Antibody Fv mutations against immunity protein Imm1

Target, immunity protein Imm1 from Lachnospiraceae (possibly a single domain; its residues carry no prefix): MIVKKALYDEWKSNINYGGIVQVTSWDEVEKLIYSLDGLKHTQVIFTDEEEDSLICIGGGNEGFYNVYITLDDNESFYDLVNPYGRNDKVLHLVTGGQLGDFEEEICVTIDMVLLAAKTFCMEGVVEEDLTWNYRK

Starting Fv, with the heavy (H:) and light (L:) chains each numbered sequentially: VH: EVQLQQSGAELVKPGASVKLSCTASGFTITKYAIHWVKQRPEQGLEWIGRIRIGLGTIKYDPKFQGKATITADTSSNSAYLQLSSLTSEDTAVYYCSRTKNKDGLDYWGQGTLVTVSA VL: DIQMTQSPSSLSASLGGKVTITCKASQDVYNQLAWYQHKPGKGPRLLIHYVDELEPGIPSRFSGSGSGRDYSFSISNLEPEDIATYYCLQGNYPPTFGGGTKLEIK

The two are predicted to dock like this:
Amino acid sequence: MIVKKALYDEWKSNINYGGIVQVTSWDEVEKLIYSLDGLKHTQVIFTDEEEDSLICIGGGNEGFYNVYITLDDNESFYDLVNPYGRNDKVLHLVTGGQLGDFEEEICVTIDMVLLAAKTFCMEGVVEEDLTWNYRK
Amino acid sequence: EVQLQQSGAELVKPGASVKLSCTASGFTITKYAIHWVKQRPEQGLEWIGRIRIGLGTIKYDPKFQGKATITADTSSNSAYLQLSSLTSEDTAVYYCSRTKNKDGLDYWGQGTLVTVSA
Amino acid sequence: DIQMTQSPSSLSASLGGKVTITCKASQDVYNQLAWYQHKPGKGPRLLIHYVDELEPGIPSRFSGSGSGRDYSFSISNLEPEDIATYYCLQGNYPPTFGGGTKLEIK
Repeated sequence: MIVKKALYDEWKSNINYGGIVQVTSWDEVEKLIYSLDGLKHTQVIFTDEEEDSLICIGGGNEGFYNVYITLDDNESFYDLVNPYGRNDKVLHLVTGGQLGDFEEEICVTIDMVLLAAKTFCMEGVVEEDLTWNYRK
Repeated sequence: EVQLQQSGAELVKPGASVKLSCTASGFTITKYAIHWVKQRPEQGLEWIGRIRIGLGTIKYDPKFQGKATITADTSSNSAYLQLSSLTSEDTAVYYCSRTKNKDGLDYWGQGTLVTVSA
Repeated sequence: DIQMTQSPSSLSASLGGKVTITCKASQDVYNQLAWYQHKPGKGPRLLIHYVDELEPGIPSRFSGSGSGRDYSFSISNLEPEDIATYYCLQGNYPPTFGGGTKLEIK
């Protein structure tokens, strides 16, 4: 697994008690993803030691998530697309402790999250069987 | 220097099978996806499928399911395309290529001509 | 499958001129769009990926633009070595090519 650490949040009132943990297996990654609830845990980042490549997973409230990957130290991004979502409809997700407006087209479900995360964490690439929007 | 060296031209009879090879140098195929692309005479390019050895995954365009079988051999740093039940529709040049991510097919082999003739 | 409609299928232009080739997708391809040059007897060559990002070593007279379903590719200051067939490729599963544009220099 090329991912070495996770950066997670843990909100108690308005204070983030989150931190960094080392991850060595998919089971550890999966557990952190399932902990996202849009309340106490609203964002987790899985990355290599250099933090040049990462996946950021946010949300978890009402079963929806926002996912992006950067492979180039935040110079460009891949946003995971829900092909059944609308770009003129907005969902409200909590990511990084902040309530935000997310187009339904970039709000995905746990099955898509797990597939995207597994491919990235194991091989450092975007999952080619999912739809991604490329942006700079 | 990154290269993909493909096997030589094939002349085969209808109903037979053929196995084409693509040998990588300058990189290790386990770090990439290897793609296969078909071009019929005087026609455009068609994506056949890919293998990502590191994930152990293989994907085909639905049009090629049952026709094409993609495999790889890490010890020889090679990928293979097998075409079964050959017909005149399979007469084409076949290319291998690679990607690391979804950023394009950056290196291509020279192509292998397969001619299916009675 | 996402259908890529590439236009024109062939074109003829003068040395030093400019040509523009378009690809229209049947649905949004989310900027997963690349352009390839293909000359007889050789494998295709990647020119541009992600709409407008030139590959290393590709001259700046090649350019790309577009978004959504509509993408364009241009060659300015045409040179004899630009005689080739050009293809777009959308990168979503399954990846699909445009029908190609055969460029001739008159």

All structures here are computed, as is every verdict on whether a mutation strengthens, weakens or maintains binding; nothing is measured.

Trial 1. With L:Y93Q, computed binding goes up. L:Tyr93 in CDR-L3 only grazes Glu128 and Asp129, and the glutamine does the same, so the contacts do not explain the gain. A flexible amide may suit the edge of this acidic loop better than a bulky ring. The mutation enters the baseline.

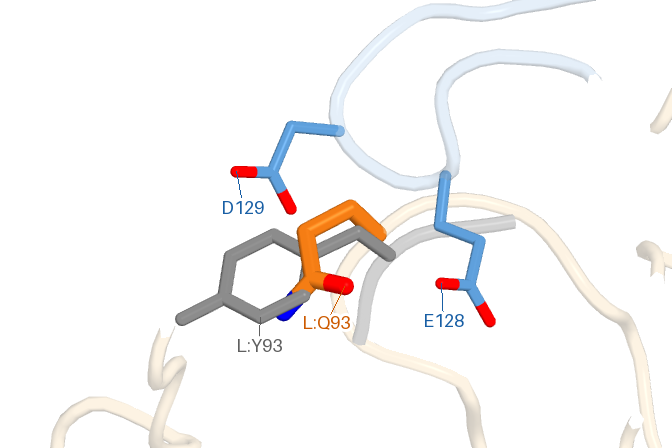
L:Y93Q beside Glu128 and Asp129, with the old side chain in gray, the new one in orange and target residues in blue. Only one of the repeated predictions is pictured each time, with dashes for its possible hydrogen bonds; the discussion ignores those that don't recur across predictions.

Trial 2. H:R50L and H:L55M, both in CDR-H2, give a predicted loss. H:Arg50 forms salt bridges with Glu128 and Asp129, whereas leucine has no charge and hardly reaches Glu128. H:Met55 rests against the helix at Thr119 and Glu123 just as H:Leu55 does. H:Lys102 and L:Gln93 pick up polar contacts with Glu128, while H:Lys102 leaves Trp132. The missing arginine bridges are the likelier cause, though neither mutation is tested alone. The baseline stays.

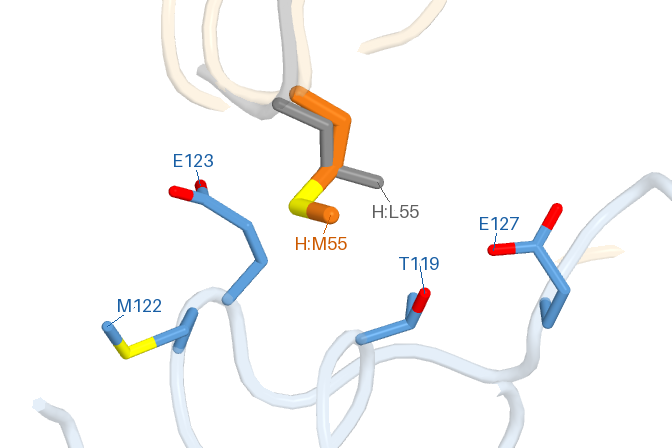
H:L55M with Thr119, Met122, Glu123 and Glu127.

Trial 3. For L:Y30D with L:D52L, the predicted effect is strongly negative. In the baseline, L:Tyr30 of CDR-L1 lies against Val81, Glu105, Thr131 and Asn133, hydrogen-bonds to Glu105 and pairs its backbone with that of Tyr134. L:Asp52 in CDR-L2 forms a salt bridge with Lys136. The variant cannot be placed reliably on the target, so its contacts are unknown. Aspartate would set a negative charge near Glu105 and leucine cannot pair with Lys136, and either could contribute. Both are dropped.

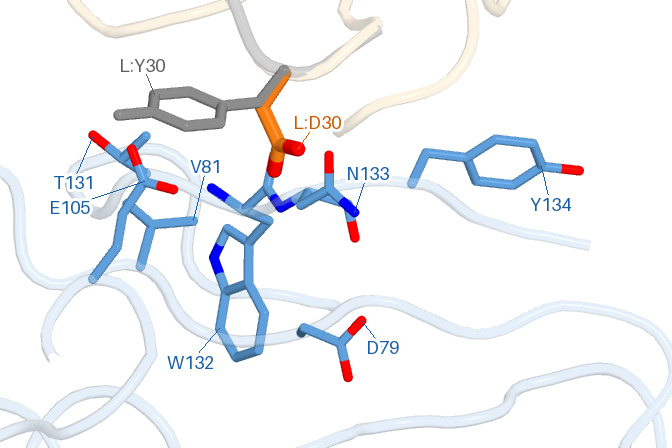
L:Y30D, with the variant laid onto the earlier design's pose, near Val81, Glu105, Thr131, Asn133 and Tyr134.

Trial 4. Computed binding goes down with H:R50N and H:K102H. H:Asn50 offers one hydrogen bond to Glu128 in place of the salt bridges to Glu128 and Asp129. In CDR-H3, H:His102 stays against Val126 and Glu128 but loses the lysine's contact with Trp132 and its hydrogen bond to the Glu128 backbone. Both mutations remove positive charge beside an acidic loop, a plausible reason for the loss. Neither is kept.

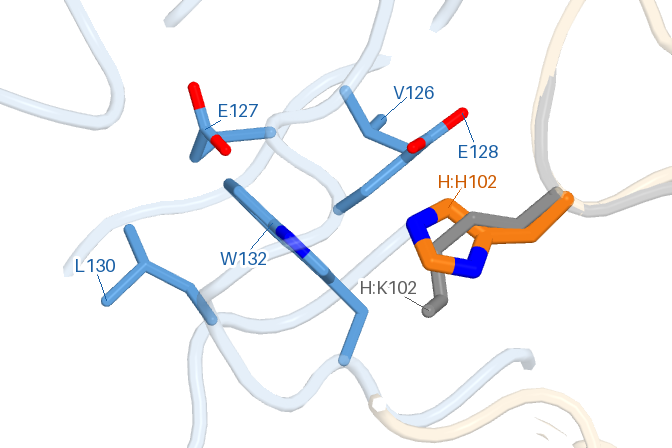
H:K102H with Val126, Glu127, Glu128, Leu130 and Trp132.

Trial 5. L:E53D leaves computed binding about level. The shorter acid in CDR-L2 retains the hydrogen bond to Tyr134 and the salt bridge with Lys136, giving up only the packing against Tyr134. The carboxylate seems to matter more than the length of its side chain. The baseline keeps L:Glu53.

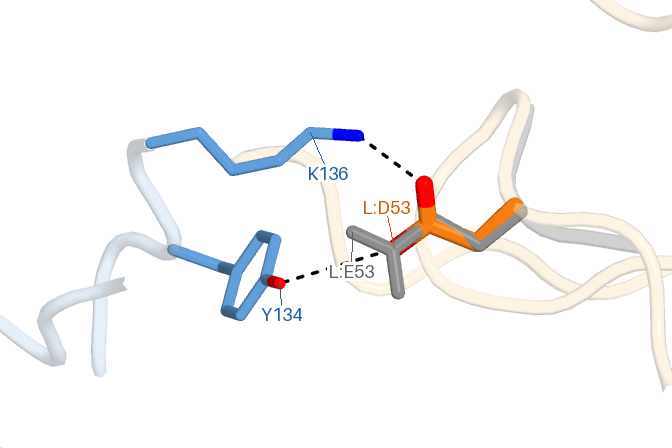
L:E53D with Tyr134 and Lys136.

Trial 6. The predicted effect of L:N31Y is roughly neutral. L:Asn31 in CDR-L1 hydrogen-bonds to the backbone of Tyr134, while the tyrosine merely brushes Asn133 and Tyr134. That bond appears dispensable here, and the larger ring finds little to do. L:Asn31 stays.

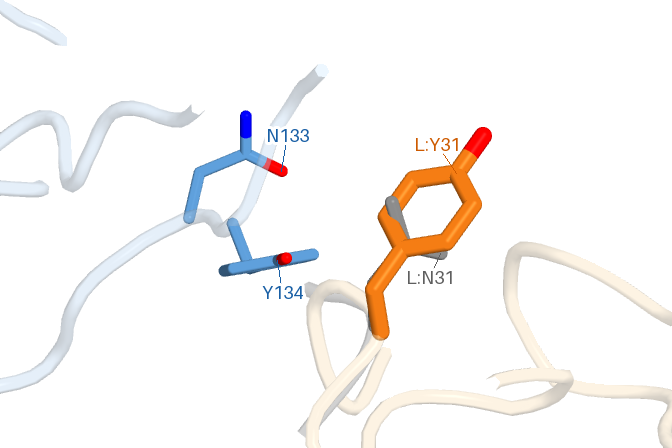
L:N31Y with Asn133 and Tyr134.

Trial 7. H:R52N produces a large predicted loss. H:Arg52 in CDR-H2 forms a salt bridge with Glu128, but the short, neutral asparagine makes no lasting contact with the target. H:Lys102 also comes away from Val126. Since this is a single mutation, the loss belongs to position H:52, where the arginine's reach and charge probably help seat the heavy chain on the acidic loop. The baseline is unchanged.

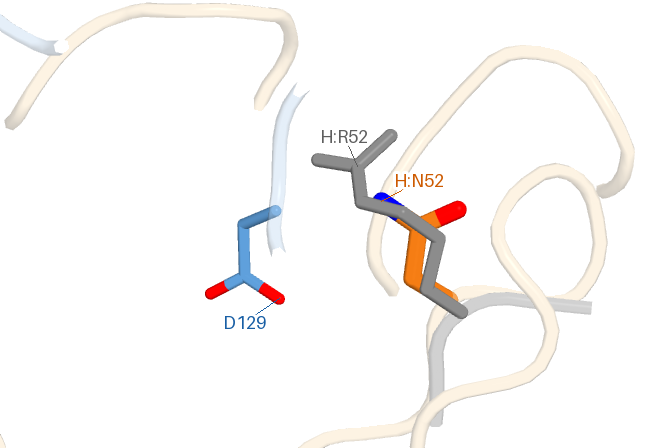
H:R52N near Asp129, with the old binder laid onto the new pose.

Trial 8. Under H:R52Y, H:G54S and L:Y50A together, computed binding falls steeply. The model gives no dependable placement for this variant. In the baseline, H:Arg52 bridges to Glu128, H:Gly54 just skims Glu123, and L:Tyr50 in CDR-L2 sits against Tyr78 and Tyr134 with a hydrogen bond to Tyr78. Trial 7 suggests that removing the arginine could be enough, although alanine would also lack the reach to engage the two target tyrosines. All three are discarded.

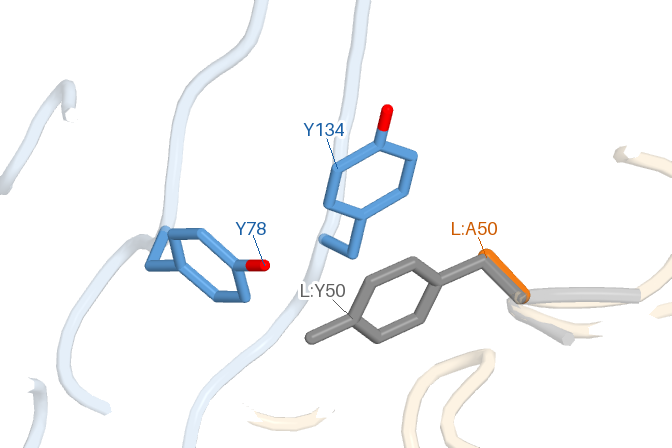
L:Y50A with Tyr78 and Tyr134.

Trial 9. H:K102R with L:Y30R has a negative predicted effect. H:Arg102 preserves most of the lysine's contacts, including the hydrogen bond to the Glu128 backbone. L:Arg30 still touches Val81 and Thr131, forms a salt bridge with Glu105 and hydrogen-bonds to Asn133, and L:Asp28 no longer sits near the like charge of Glu105. However, both L:30 and L:Asn31 lose their hydrogen bonds to the Tyr134 backbone. Better charge matching may not make up for a looser hold on that strand, though the two mutations cannot be separated. The baseline stands.

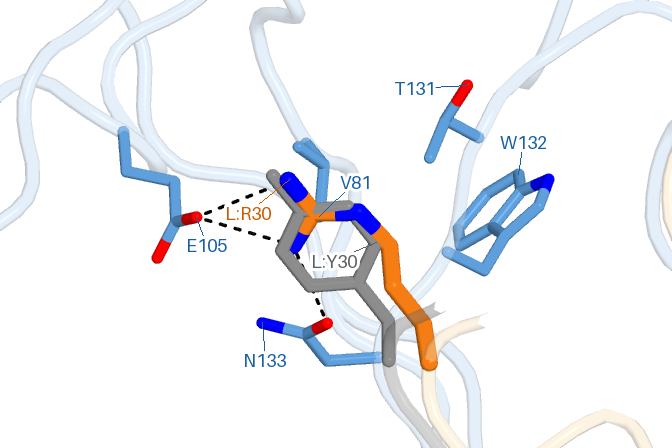
L:Y30R with Val81, Glu105, Thr131, Trp132 and Asn133.

Trial 10. L:Y30I alone sends computed binding far down. Isoleucine contacts Val81, Pro83 and Thr131, but the tyrosine's contacts with Glu105 and Asn133 and its backbone pairing with Tyr134 are gone. The heavy chain shifts too, gaining contacts with Val126, Leu130 and Tyr78 and losing others with Asp129 and Trp132. Hydrophobic bulk is apparently not enough. Taken with the aspartate and arginine variants, this suggests the site favors a flat ring with a polar tip. L:Tyr30 is retained.

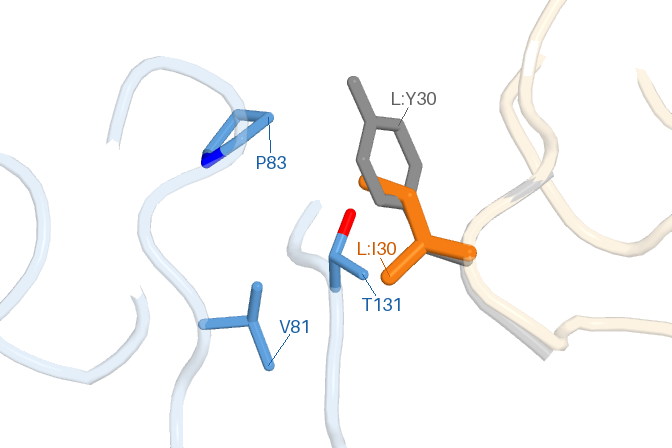
L:Y30I with Val81, Pro83 and Thr131, the old binder laid onto the new pose.

Trial 11. H:K102P and L:Y50R yield a predicted gain. H:Pro102 keeps only the lysine's contact with Val126. L:Arg50 hydrogen-bonds to both Tyr78 and Tyr134, where the tyrosine bonded only to Tyr78, and it still lies against Tyr134. Nearby, H:Lys100 meets Val125, H:Asp103 bonds to Tyr78 and L:Asn31 leans on Tyr134, while L:Glu53 loses its packing there. Proline may stiffen CDR-H3 in a useful shape, and arginine has the length and donors to link two tyrosines, but the credit cannot be divided. Both join the baseline.

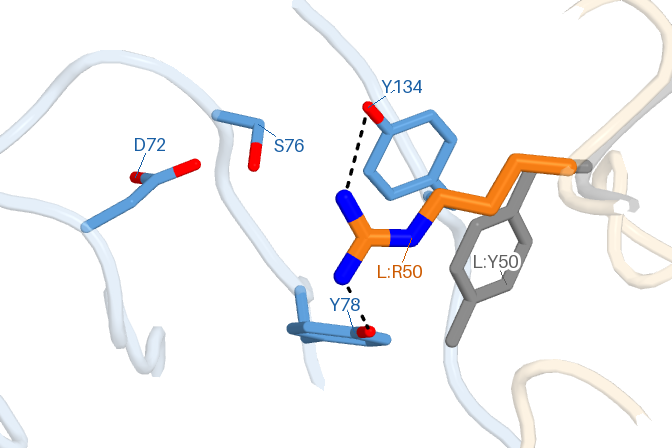
L:Y50R with Asp72, Ser76, Tyr78 and Tyr134.

Trial 12. Computed binding goes up with H:T99S, L:Q32I and L:P95R. In CDR-H3, H:Ser99 hydrogen-bonds to Glu128, which the threonine only grazed. L:Ile32 in CDR-L1 trades the glutamine's bond to the Trp132 backbone for nonpolar contact with Tyr78 and Tyr134. L:Arg95 in CDR-L3 forms a salt bridge with Glu128, where proline made no consistent contact. L:Gln93 now also rests against Glu128 and bonds to its backbone, while H:Arg50 no longer lies against that residue. More polar partners for the acid and a hydrophobic neighbor for the rings could each help. All three are carried forward.

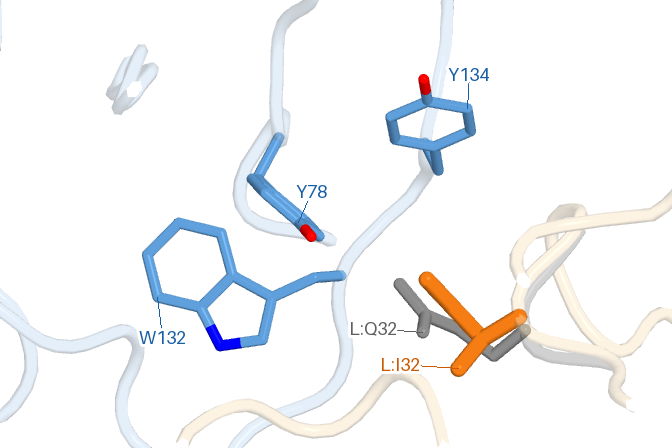
L:Q32I with Tyr78, Trp132 and Tyr134.

Trial 13. The predicted effect of H:I53R with H:K100E is negative. Neither isoleucine nor arginine at H:53 in CDR-H2 holds a contact with the target. H:Glu100 touches Val125 as the lysine does, and L:Arg50 loses its hydrogen bond to Tyr134. These small changes say little about the cause, but reversing a positive charge near Glu128 may be unfavorable. Neither mutation is adopted.

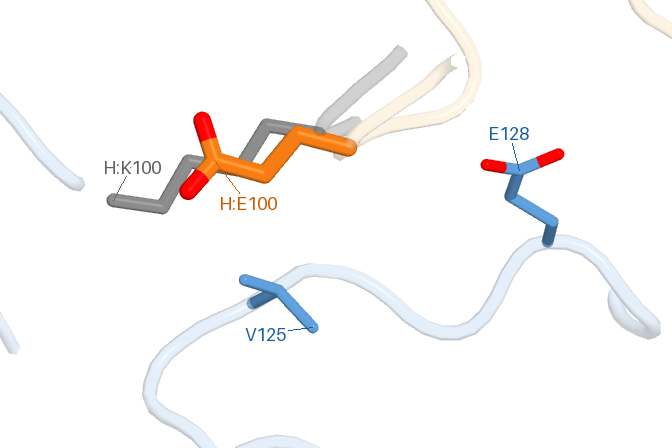
H:K100E with Val125 and Glu128.

Trial 14. A large predicted loss follows H:N101K and L:N92Y. In the baseline, H:Asn101 of CDR-H3 sits against Val126 and hydrogen-bonds to its backbone, while L:Asn92 of CDR-L3 makes only glancing contact with Thr131. The variant's position on the target is too uncertain to read new contacts. Lysine may not reproduce the compact amide's fit, or tyrosine may crowd the interface. The baseline keeps both asparagines.

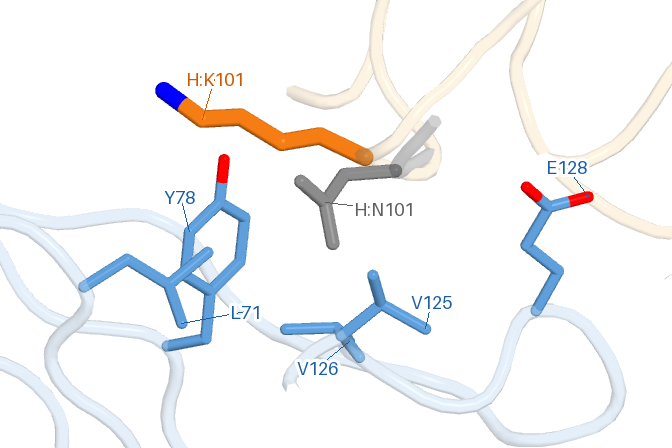
H:N101K with Leu71, Tyr78, Val125, Val126 and Glu128.

Trial 15. H:A33N, H:T57I and H:K100E lower computed binding. H:Asn33 in CDR-H1 adds a hydrogen bond to Glu128, which alanine hardly reaches. H:Ile57 in CDR-H2 remains peripheral, near Glu127 and Asp129, and H:Glu100 again touches Val125. H:Arg50 and H:Arg52 gain salt bridges with Glu127 and Glu123, respectively, so the listed contacts do not account for the loss. H:K100E is shared with trial 13, which makes it a suspect, though it is never isolated. None is kept.

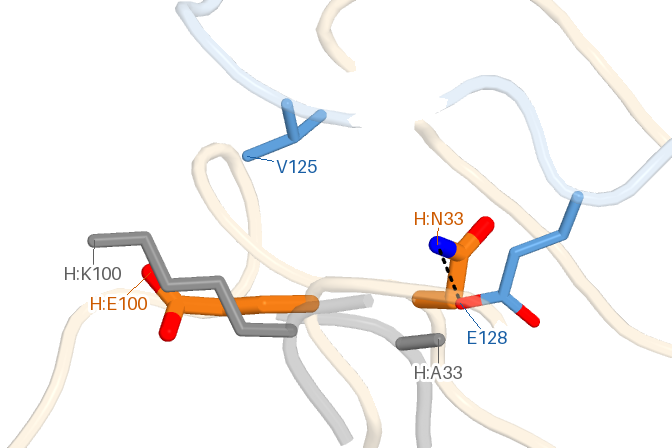
H:K100E and H:A33N with Val125 and Glu128.

The best design is the baseline from trial 12, carrying H:T99S, H:K102P, L:Q32I, L:Y50R, L:Y93Q and L:P95R. Its predicted binding is far better than that of the starting Fv, and its interface is modelled with confidence.

Final Fv: VH: EVQLQQSGAELVKPGASVKLSCTASGFTITKYAIHWVKQRPEQGLEWIGRIRIGLGTIKYDPKFQGKATITADTSSNSAYLQLSSLTSEDTAVYYCSRSKNPDGLDYWGQGTLVTVSA VL: DIQMTQSPSSLSASLGGKVTITCKASQDVYNILAWYQHKPGKGPRLLIHRVDELEPGIPSRFSGSGSGRDYSFSISNLEPEDIATYYCLQGNQPRTFGGGTKLEIK

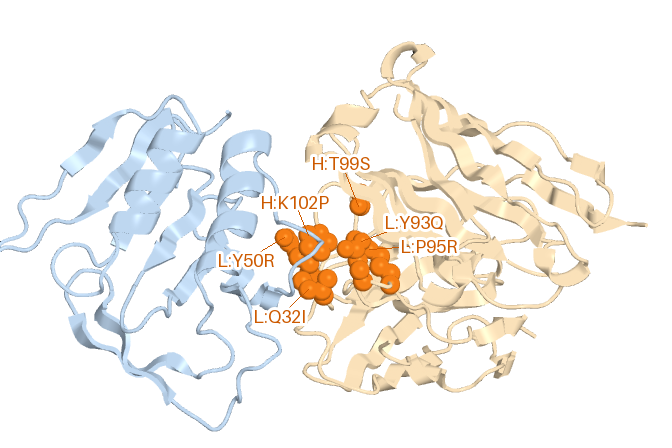
The whole final complex, with the target in pale blue, the binder in pale orange and the side chains that differ from the start as orange spheres.

At the acidic loop around Glu128 and Asp129, the predictions favor positive charges and hydrogen-bond donors: H:Arg50, L:Arg95, H:Ser99 and L:Gln93. They also favor keeping H:Arg52, whose replacement is costly in the earlier baseline even though it shows no steady contact in the final model. Along Val125 and Val126, the preferred CDR-H3 combines H:Lys100, the small amide of H:Asn101 and the rigid H:Pro102.

On the light-chain side, the predictions favor tyrosine at L:30, spanning Val81, Glu105, Thr131 and Asn133. Tyr78 and Tyr134 are best served by a hydrophobic side chain at L:32 and a long donor at L:50, both gained in combination with other mutations. Acids at L:52 and L:53 match Lys136, with either length tolerated at L:53, and L:31 accepts asparagine or tyrosine.

The clearest predicted losses to avoid come from replacing L:Tyr30 or H:Arg52. On evidence from combined mutations only, the predictions also disfavor neutralizing H:Arg50, placing an acid at H:100 and enlarging H:Asn101 and L:Asn92 together.